# Fitting a Helical Minibinder to a DNA Repair Protein

How do you grip a surface where aromatic rings sit among serines, histidines and long, positively charged side chains? The rings invite nonpolar cover, but every polar group that gets buried gives up water and needs something in return. That is the problem posed by this site on methylated-DNA--protein-cysteine methyltransferase.

Here is the target: MNTQTEFSQEVLKLIKSIPRGKVITYGDIARLAGHPHGARGVGWLLHSCTKSHNLPWQRVLKSRGALSFPANSHHYLLQKELLEKEDIIIINGHVDLKKYSWDGEP

And here is our starting minibinder, 77 residues long: MSWEDQALQFGEETWKLSDEEFDKRFAEFLARQKRMLAADPGNKELKAFVEYLAENRELFRLIAKYADADAEAEENQ

Structure prediction before any mutation:
Amino acid sequence: MNTQTEFSQEVLKLIKSIPRGKVITYGDIARLAGHPHGARGVGWLLHSCTKSHNLPWQRVLKSRGALSFPANSHHYLLQKELLEKEDIIIINGHVDLKKYSWDGEP
Amino acid sequence: MSWEDQALQFGEETWKLSDEEFDKRFAEFLARQKRMLAADPGNKELKAFVEYLAENRELFRLIAKYADADAEAEENQ
């Protein structure tokens, strides 16, 4: 059951399920949803659906825990603020994935 | 194919494009989404997507390219 529709639905399900105080990377979402090379599509889908699905977009990071936007851009600063309100520590634009990463388990 | 599926596919297909090629494909994609909305005008999620897309082209251009930059960085480490 790995059709394109099933992949999109699984990605949205995973993103909606990320717990407060936890993070995950675009690549890990893609892999868990069955399409390990689909991180770019995951990013596009996430931000396409953020408002309509009220997704916790701040909890999705680039590889190695990097925040998702250019440093000091509007979206970077908002992501940083939202994560800090969740008590997640950010150092040099990175979140420590050993401490904060979600393994995809409900 | 849902608009969510189309958005995911668009991101996967366009990350290599030059800014000029991306802008052309994005305008075509947005026009398609507007036609889908006209055929399904009660679809609030699609309406929100169309409005956000129209207002945020630069954001969407950067999202796919950042995922690629991270993939290259991982391969070099």
């Amino acid at each position: 059951m790995n059709t394109q529709t099933e992949f999109s639905q699984e990605v949205l399900k995973l993103i909606k399920s990320i717990p407060r105080g936890k993070v995950i990377t675009y690549g890990d979402i893609a892999r868990l949803a069955g399409h390990p090379h689909g991180a770019r599509g995951v990013g596009w889908l996430l931000h396409s659906c953020t408002k309509s699905h009220n997704l916790p977009w701040q909890r999705v990071l680039k590889s190695r825990g990097a925040l998702s936007f250019p440093a000091n851009s509007h979206h970077y600063l908002l992501q940083k603020e939202l994560l800090e309100k969740e008590d997640i520590i950010i150092i040099n634009g990175h979140v420590d994935l050993k401490k904060y990463s979600w393994d995809g388990e409900p | 194919m849902s608009w969510e599926d189309q958005a995911l596919q668009f991101g996967e297909e366009t990350w290599k494009l030059s800014d000029e090629e991306f802008d052309k494909r994005f305008a075509e994609f947005l026009a398609r989404q507007k036609r889908m909305l006209a055929a399904d005008p009660g679809n609030k999620e699609l309406k929100a997507f169309v409005e956000y897309l129209a207002e945020n082209r630069e954001l969407f251009r950067l999202i796919a390219k950042y995922a690629d930059a991270d993939a290259e960085a991982e391969e070099n480490q």

Every structure and every change in binding we discuss is a prediction, and none is a measurement. Each mutant is made from the best design so far, which I call the template, and is compared with it. Substitutions are always in the binder.

## Helix 3 and the aromatic patch

We begin with a pair of substitutions in helix 3, Leu59Phe and Asp68Gly. Together they are predicted to strengthen binding. Phe59 keeps the leucine's contacts with the target's Phe69 and His75 and also reaches its His47. Gly68 gives up a salt bridge to the target's Arg40. Broader aromatic contact may outweigh that loss, but we cannot divide the credit. Both substitutions enter the template.

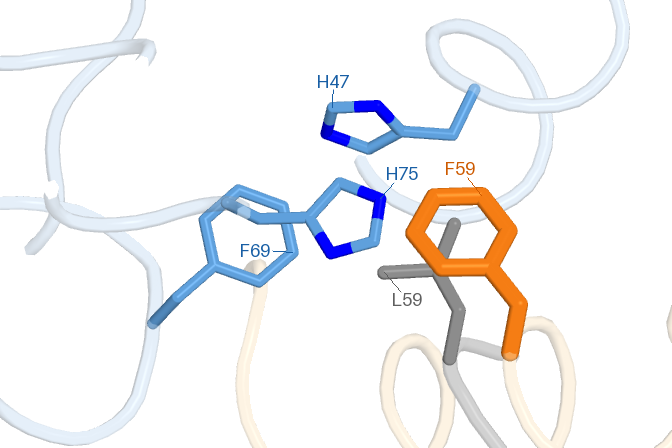
Leu59Phe beside the target's His47, Phe69 and His75, with the old side chain in gray, the new one in orange and target residues in blue. Throughout, dashed lines are the polar contacts of just the one model drawn; the description keeps to bonds found in a majority of the models.

Now take Ile63Tyr, a turn along from position 59. Computed binding goes down sharply. Isoleucine rests against the target's Trp44, His47 and Phe69. Tyrosine makes a hydrogen bond to the target's Tyr26 but leaves Trp44, and the backbone hydrogen bond from the binder's Phe60 to that tryptophan disappears. The larger ring probably disturbs how the helix sits.

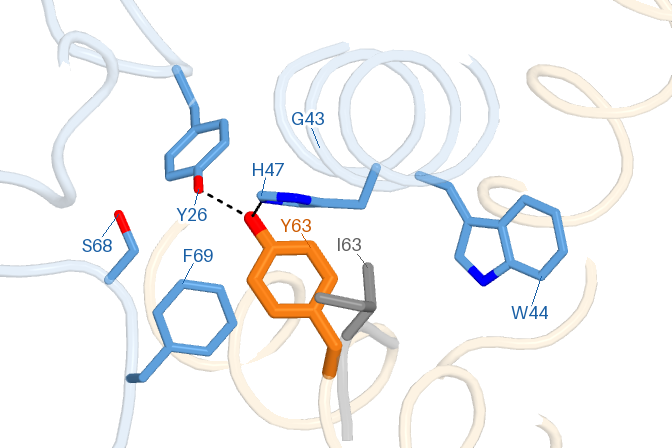
Ile63Tyr among the target's Tyr26, Trp44, His47 and Phe69.

Earlier in the same helix, a mutant combines Phe49Thr with Tyr52Lys. The modelled interaction gets weaker. Phe49 lies against the target's Ser48, whereas threonine finds no consistent partner. Lys52 meets the target's His47, which the tyrosine only grazes. The binder as a whole also sits differently, so neither substitution can take the blame alone.

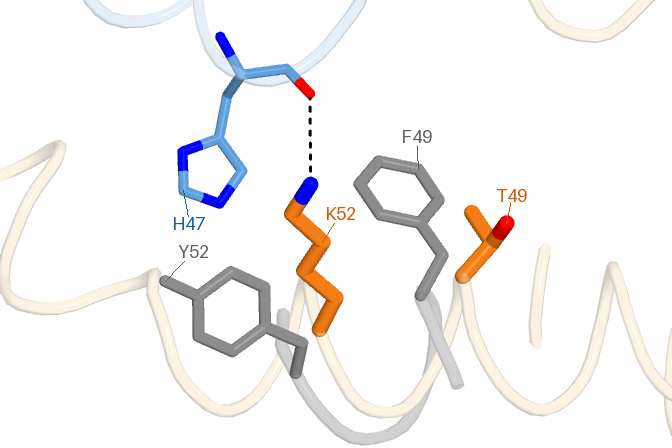
Phe49Thr and Tyr52Lys near the target's His47, with the old binder laid onto the new pose.

What about Phe49Leu with Ile63Leu? This pair is computed to be unfavorable. Leu49 still touches the target's Ser48, and Leu63 keeps the target's Trp44 and His47 but loses its Phe69. The backbone hydrogen bond at binder position 60 goes too. Both positions remain hydrophobic, which suggests that shape matters at one or both.

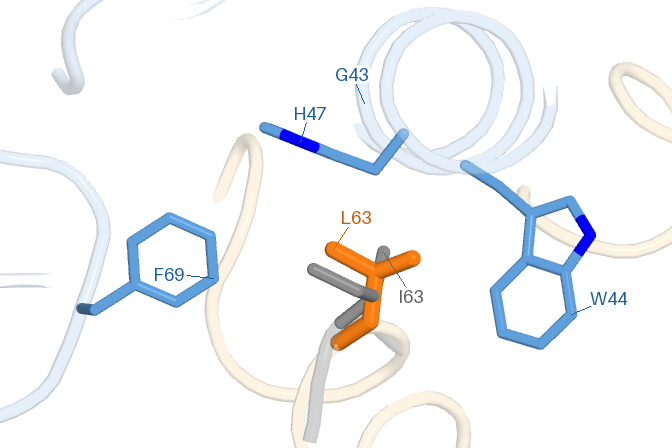
Ile63Leu with the target's Gly43, Trp44, His47 and Phe69.

In the middle of helix 3 we have Phe60Leu, and computed binding goes up. Like phenylalanine, leucine contacts the target's Trp44 and Ser48, with the backbone hydrogen bond intact. Over in helix 1, the binder's Glu4 and Asp5 gain hydrogen bonds to the target's His53 and Thr5, respectively, though some packing is lost elsewhere. Perhaps the smaller side chain lets the binder settle more comfortably. We carry Leu60 forward.

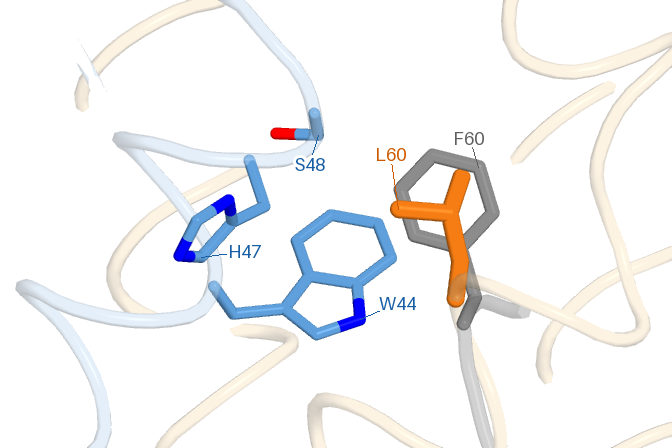
Phe60Leu facing the target's Trp44, His47 and Ser48.

At the same position, Leu60Val is predicted to weaken binding greatly. Valine keeps both the packing and the backbone hydrogen bond with the target's Trp44, but no longer reaches its Ser48, and the binder's Ile63 loses the target's Phe69. Valine is probably too short, and its branching next to the backbone also suits a helix less well.

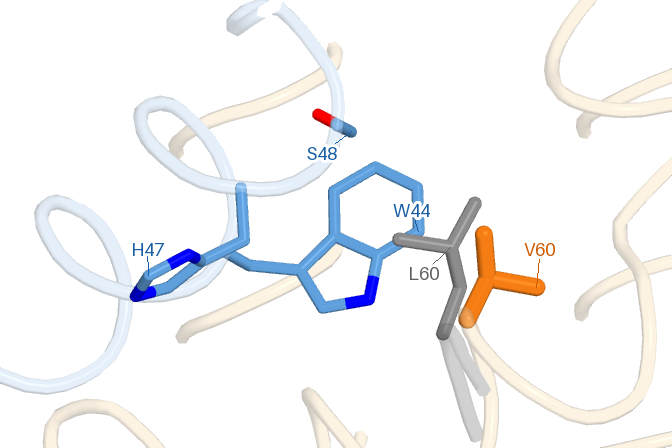
Leu60Val facing the target's Trp44, His47 and Ser48.

Next door, with Phe59Ser, computed binding goes down. The phenylalanine lies against the target's Phe69 and His75, while serine only brushes the histidine. This argues for a sizeable nonpolar side chain here, although it does not tell us whether phenylalanine alone beats the original leucine.

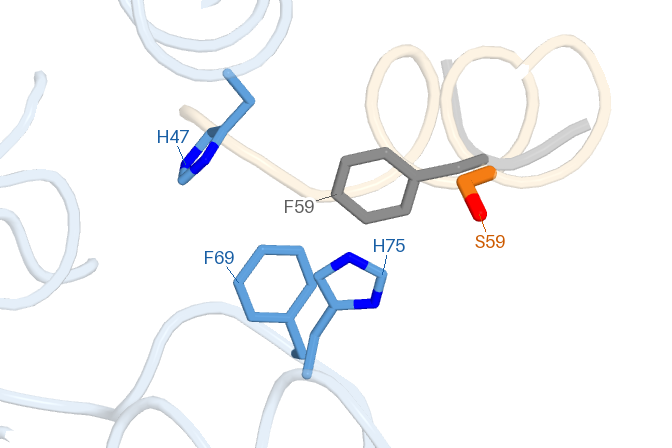
Phe59Ser beside the target's His47, Phe69 and His75.

## Around the target's Trp44 helix and its neighboring loops

Moving to helix 1, Ala7Trp is computed to be strongly unfavorable. Alanine sets its methyl group directly against the target's Trp44. With tryptophan, the binder cannot be placed reliably, so we have no new contacts to read. A reasonable inference is that the space is too tight for an indole ring.

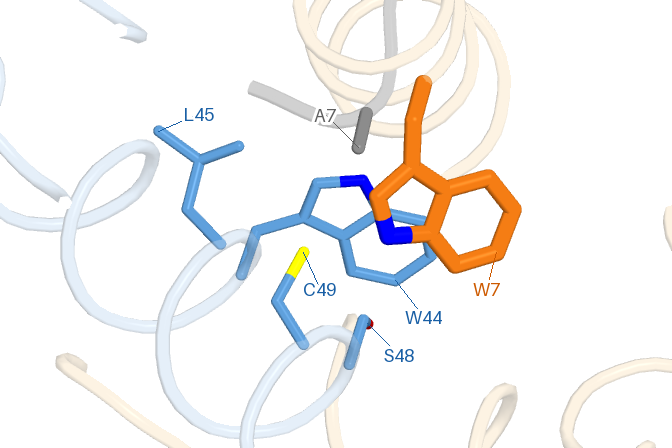
Ala7Trp with the target's Trp44, Leu45, Ser48 and Cys49.

Glu45Lys reverses a charge at the beginning of helix 3, and the modelled interaction gets stronger. Both side chains lie along the target's Ser52 and His53. Yet lysine loses the glutamate's hydrogen bond to that histidine and brings a positive charge near the target's Lys16. The contacts do not explain this result. Lys45 joins the template.

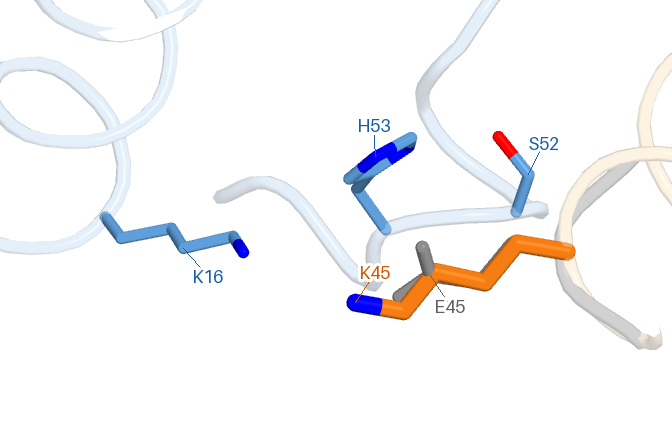
Glu45Lys near the target's Lys16, Ser52 and His53.

Back in helix 1, Gly11Leu leaves computed binding about the same. Glycine hardly reaches the target's Arg40 and Trp44, and leucine rests on both. Nearby, however, the binder's Ala7 trades its packing against that tryptophan for a backbone hydrogen bond, and its Glu12 loses the target's Gly41. Gains and losses may cancel. The template keeps glycine.

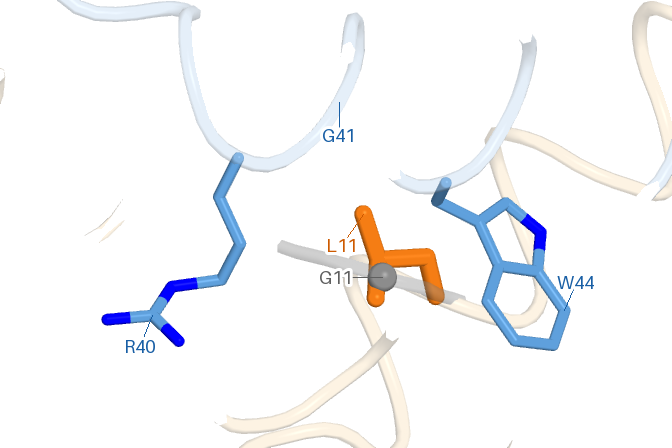
Gly11Leu beside the target's Arg40, Gly41 and Trp44.

With Tyr52Leu, in helix 3, the modelled interaction is essentially unchanged. Tyrosine contacts the target's Ser48 and Lys51, and leucine keeps only the serine, while contacts shift farther along the helix. The ring appears dispensable, but replacing it offers no predicted advantage, so Tyr52 stays.

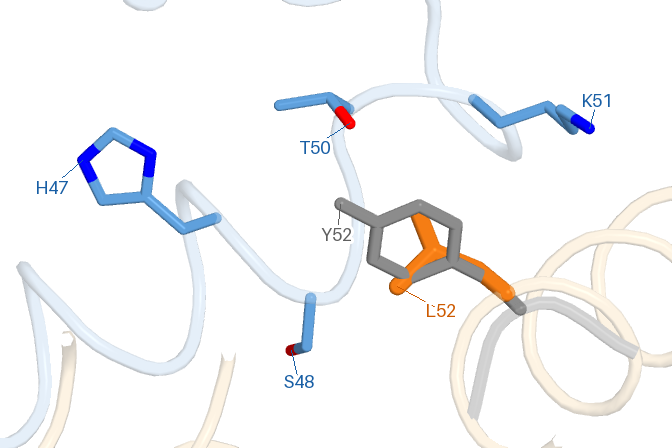
Tyr52Leu near the target's His47, Ser48 and Lys51.

One residue along is Leu53Tyr. Computed binding goes down steeply. Leucine only skims the target's Trp44 and Ser48, whereas tyrosine presses against both and hydrogen bonds to them. Helix 1 contacts rearrange, with the binder's Trp3 losing the target's Cys49. The new bonds may not repay the cost of fitting a bulky ring and taking its hydroxyl out of water.

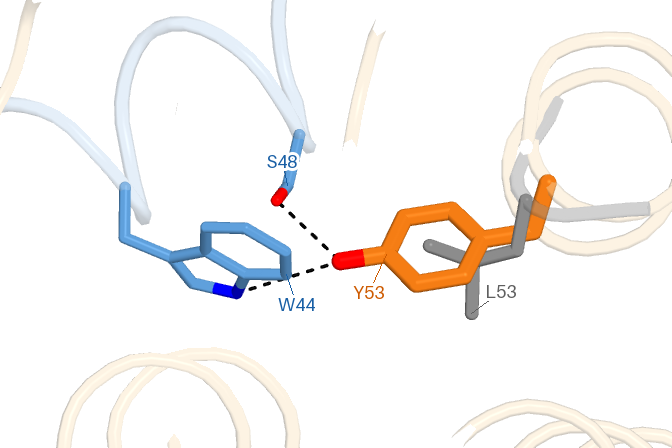
Leu53Tyr with the target's Trp44 and Ser48.

Toward the far end of helix 3, Asp70Pro is computed to be roughly neutral. Aspartate touches the target's Lys62 and hydrogen bonds to the backbone of its Ser63. Proline makes only glancing contact, but the binder's Ala71 picks up a backbone hydrogen bond to that serine. This may compensate, even though proline usually disturbs a helix. We retain Asp70.

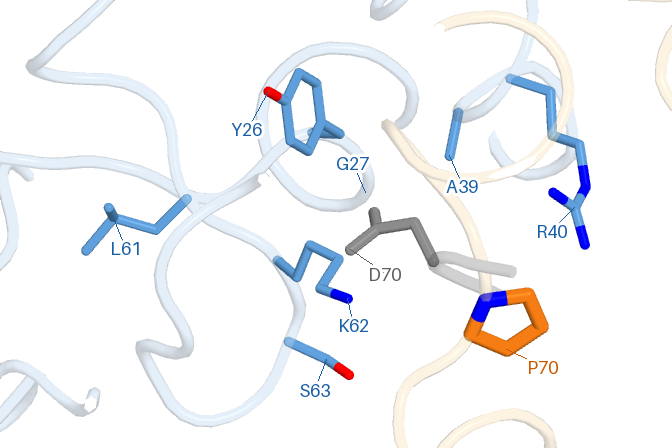
Asp70Pro near the target's Arg40, Lys62 and Ser63.

We return to position 63 with Ile63Met, which is predicted to make little difference to binding. Methionine keeps the target's His47 and Phe69 and lets go of its Trp44. Unlike the tyrosine mutant, this one preserves the backbone hydrogen bond at binder position 60, perhaps because a flexible chain fits without disturbing its neighbors. Isoleucine remains in the template.

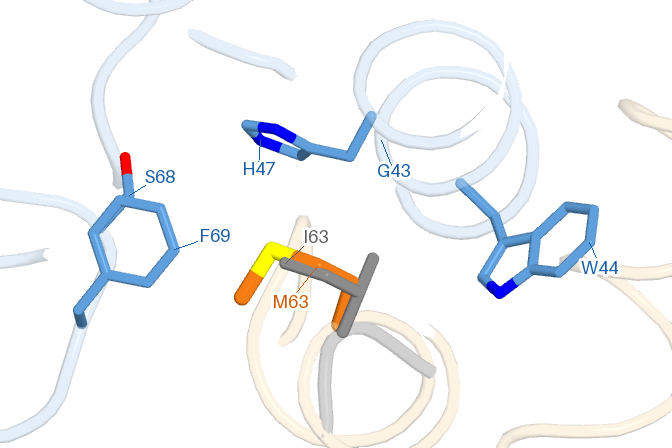
Ile63Met among the target's Trp44, His47 and Phe69.

Ala7Val with Asp70Val changes helices 1 and 3 at once. The modelled interaction gets much weaker. Alanine touches only Trp44 on the target, and Val7 extends to Leu45 and Cys49 there, while the binder's Phe26 loses the tryptophan. Val70 keeps the target's Lys62 and adds its Tyr26, but forfeits the hydrogen bond to its Ser63. Crowding at position 7 would agree with Ala7Trp, although this pair cannot isolate it.

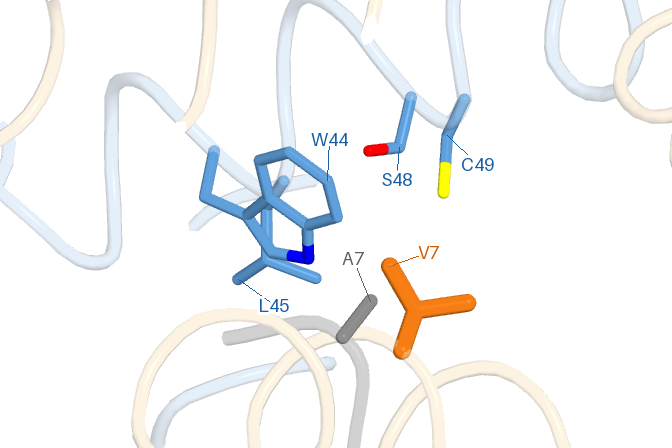
Ala7Val with the target's Trp44, Leu45, Ser48 and Cys49.

Farther along helix 1, Glu12Ala leaves computed binding about level. Glutamate lies against the target's Gly41, and alanine scarcely reaches it. That contact comes and goes among the other mutants and seems to contribute little. The template keeps Glu12.

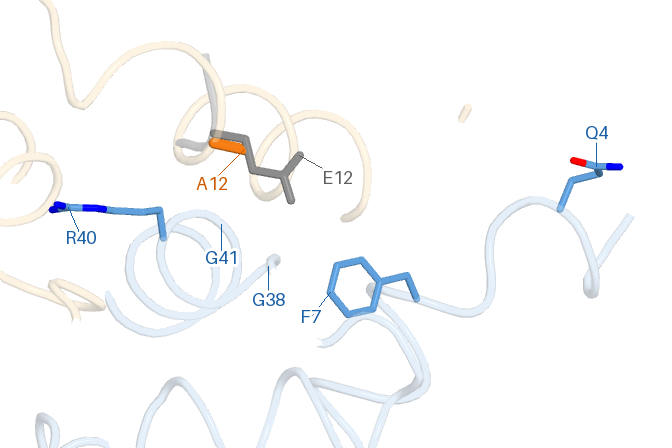
Glu12Ala near the target's Gly38, Arg40 and Gly41.

## The C-terminal stretch of helix 3

Now consider Tyr66Ile. This substitution is computed to be favorable. In the template, tyrosine rests on the target's Pro70, and isoleucine instead meets its Phe69, the ring already contacted by the binder's Phe59 and Ile63. A compact nonpolar side chain plausibly completes a hydrophobic cluster around that ring. Ile66 goes into the template.

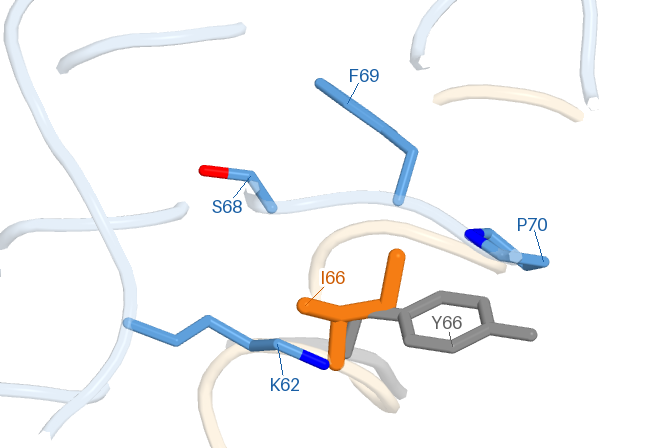
Tyr66Ile beside the target's Lys62, Ser68, Phe69 and Pro70.

A turn later, Asp70Asn is predicted to weaken binding. Asparagine still touches the target's Lys62 but loses the hydrogen bonding to its Ser63, and the salt bridge from the binder's Glu74 to the target's Arg31 also goes. Since proline is tolerated here in an earlier template, charge alone is an unlikely explanation. What may matter is keeping some hydrogen bond to that serine.

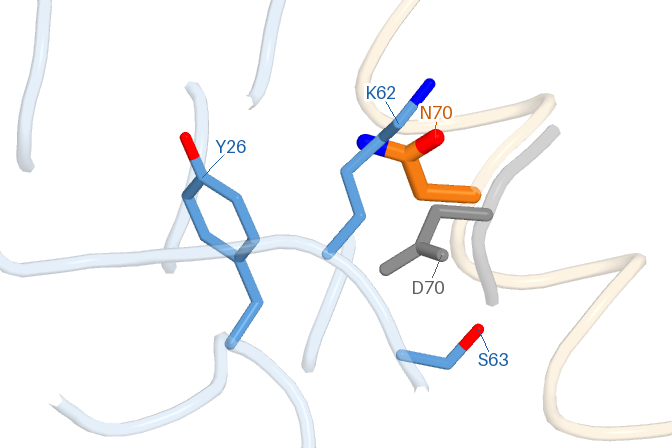
Asp70Asn with the target's Tyr26, Lys62 and Ser63.

At the adjacent position, with Ala71Tyr, computed binding goes down. Alanine sits against the target's Arg40. Tyrosine keeps that contact and adds packing and a hydrogen bond with the target's His37, but the binder's Glu75 loses its salt bridge to the arginine. The ring may interfere with an interaction worth more than those it brings.

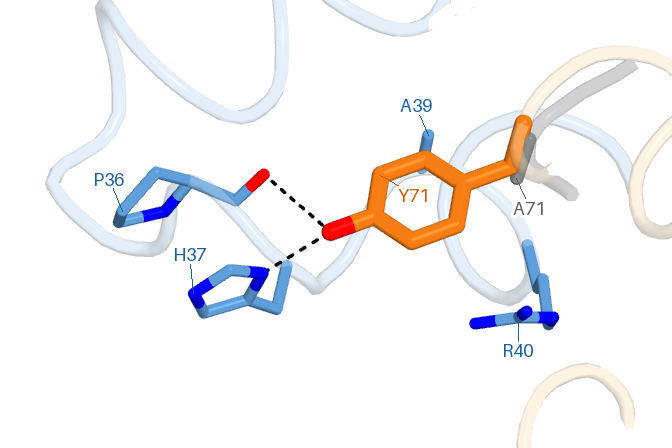
Ala71Tyr near the target's His37, Ala39 and Arg40.

## The whole interface

The best design in this series carries Glu45Lys, Leu59Phe, Phe60Leu, Tyr66Ile and Asp68Gly. Its computed binding is far stronger than that of the starting design, and its interface is predicted with confidence.

Here is its sequence: MSWEDQALQFGEETWKLSDEEFDKRFAEFLARQKRMLAADPGNKKLKAFVEYLAENREFLRLIAKIAGADAEAEENQ

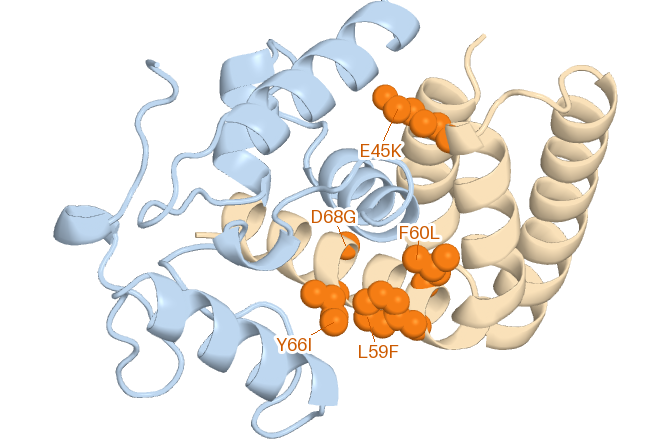
The whole final complex, with the target in pale blue, the binder in pale orange and the side chains that differ from the start as orange spheres.

So what does this target want? The predictions favor well-fitted nonpolar cover for its Trp44 and Phe69. The binder surrounds the tryptophan with Ala7, Phe10, Phe26, Phe29, Leu60 and Ile63. Position 7 appears to need a small side chain, and position 60 does better with leucine than with phenylalanine or valine. Around the target's Phe69, the favored binder residues are a large hydrophobic one at 59, isoleucine or methionine at 63, and isoleucine at 66.

Toward the edges, the predictions favor lysine over glutamate at binder position 45, for reasons we cannot see, and a hydrogen bond to the target's Ser63, which the binder's Asp70 supplies. Alanine at 71 is compatible with the salt bridge to the target's Arg40, and binder positions 11, 12 and 52 show some latitude.

The predictions argue against trimming binder position 59 to serine or 60 to valine, and against large rings at 7, 53, 63 or 71. The tyrosines at 53, 63 and 71 each make new hydrogen bonding to the target, yet each lowers computed binding. On this surface, judge a new contact together with what it displaces.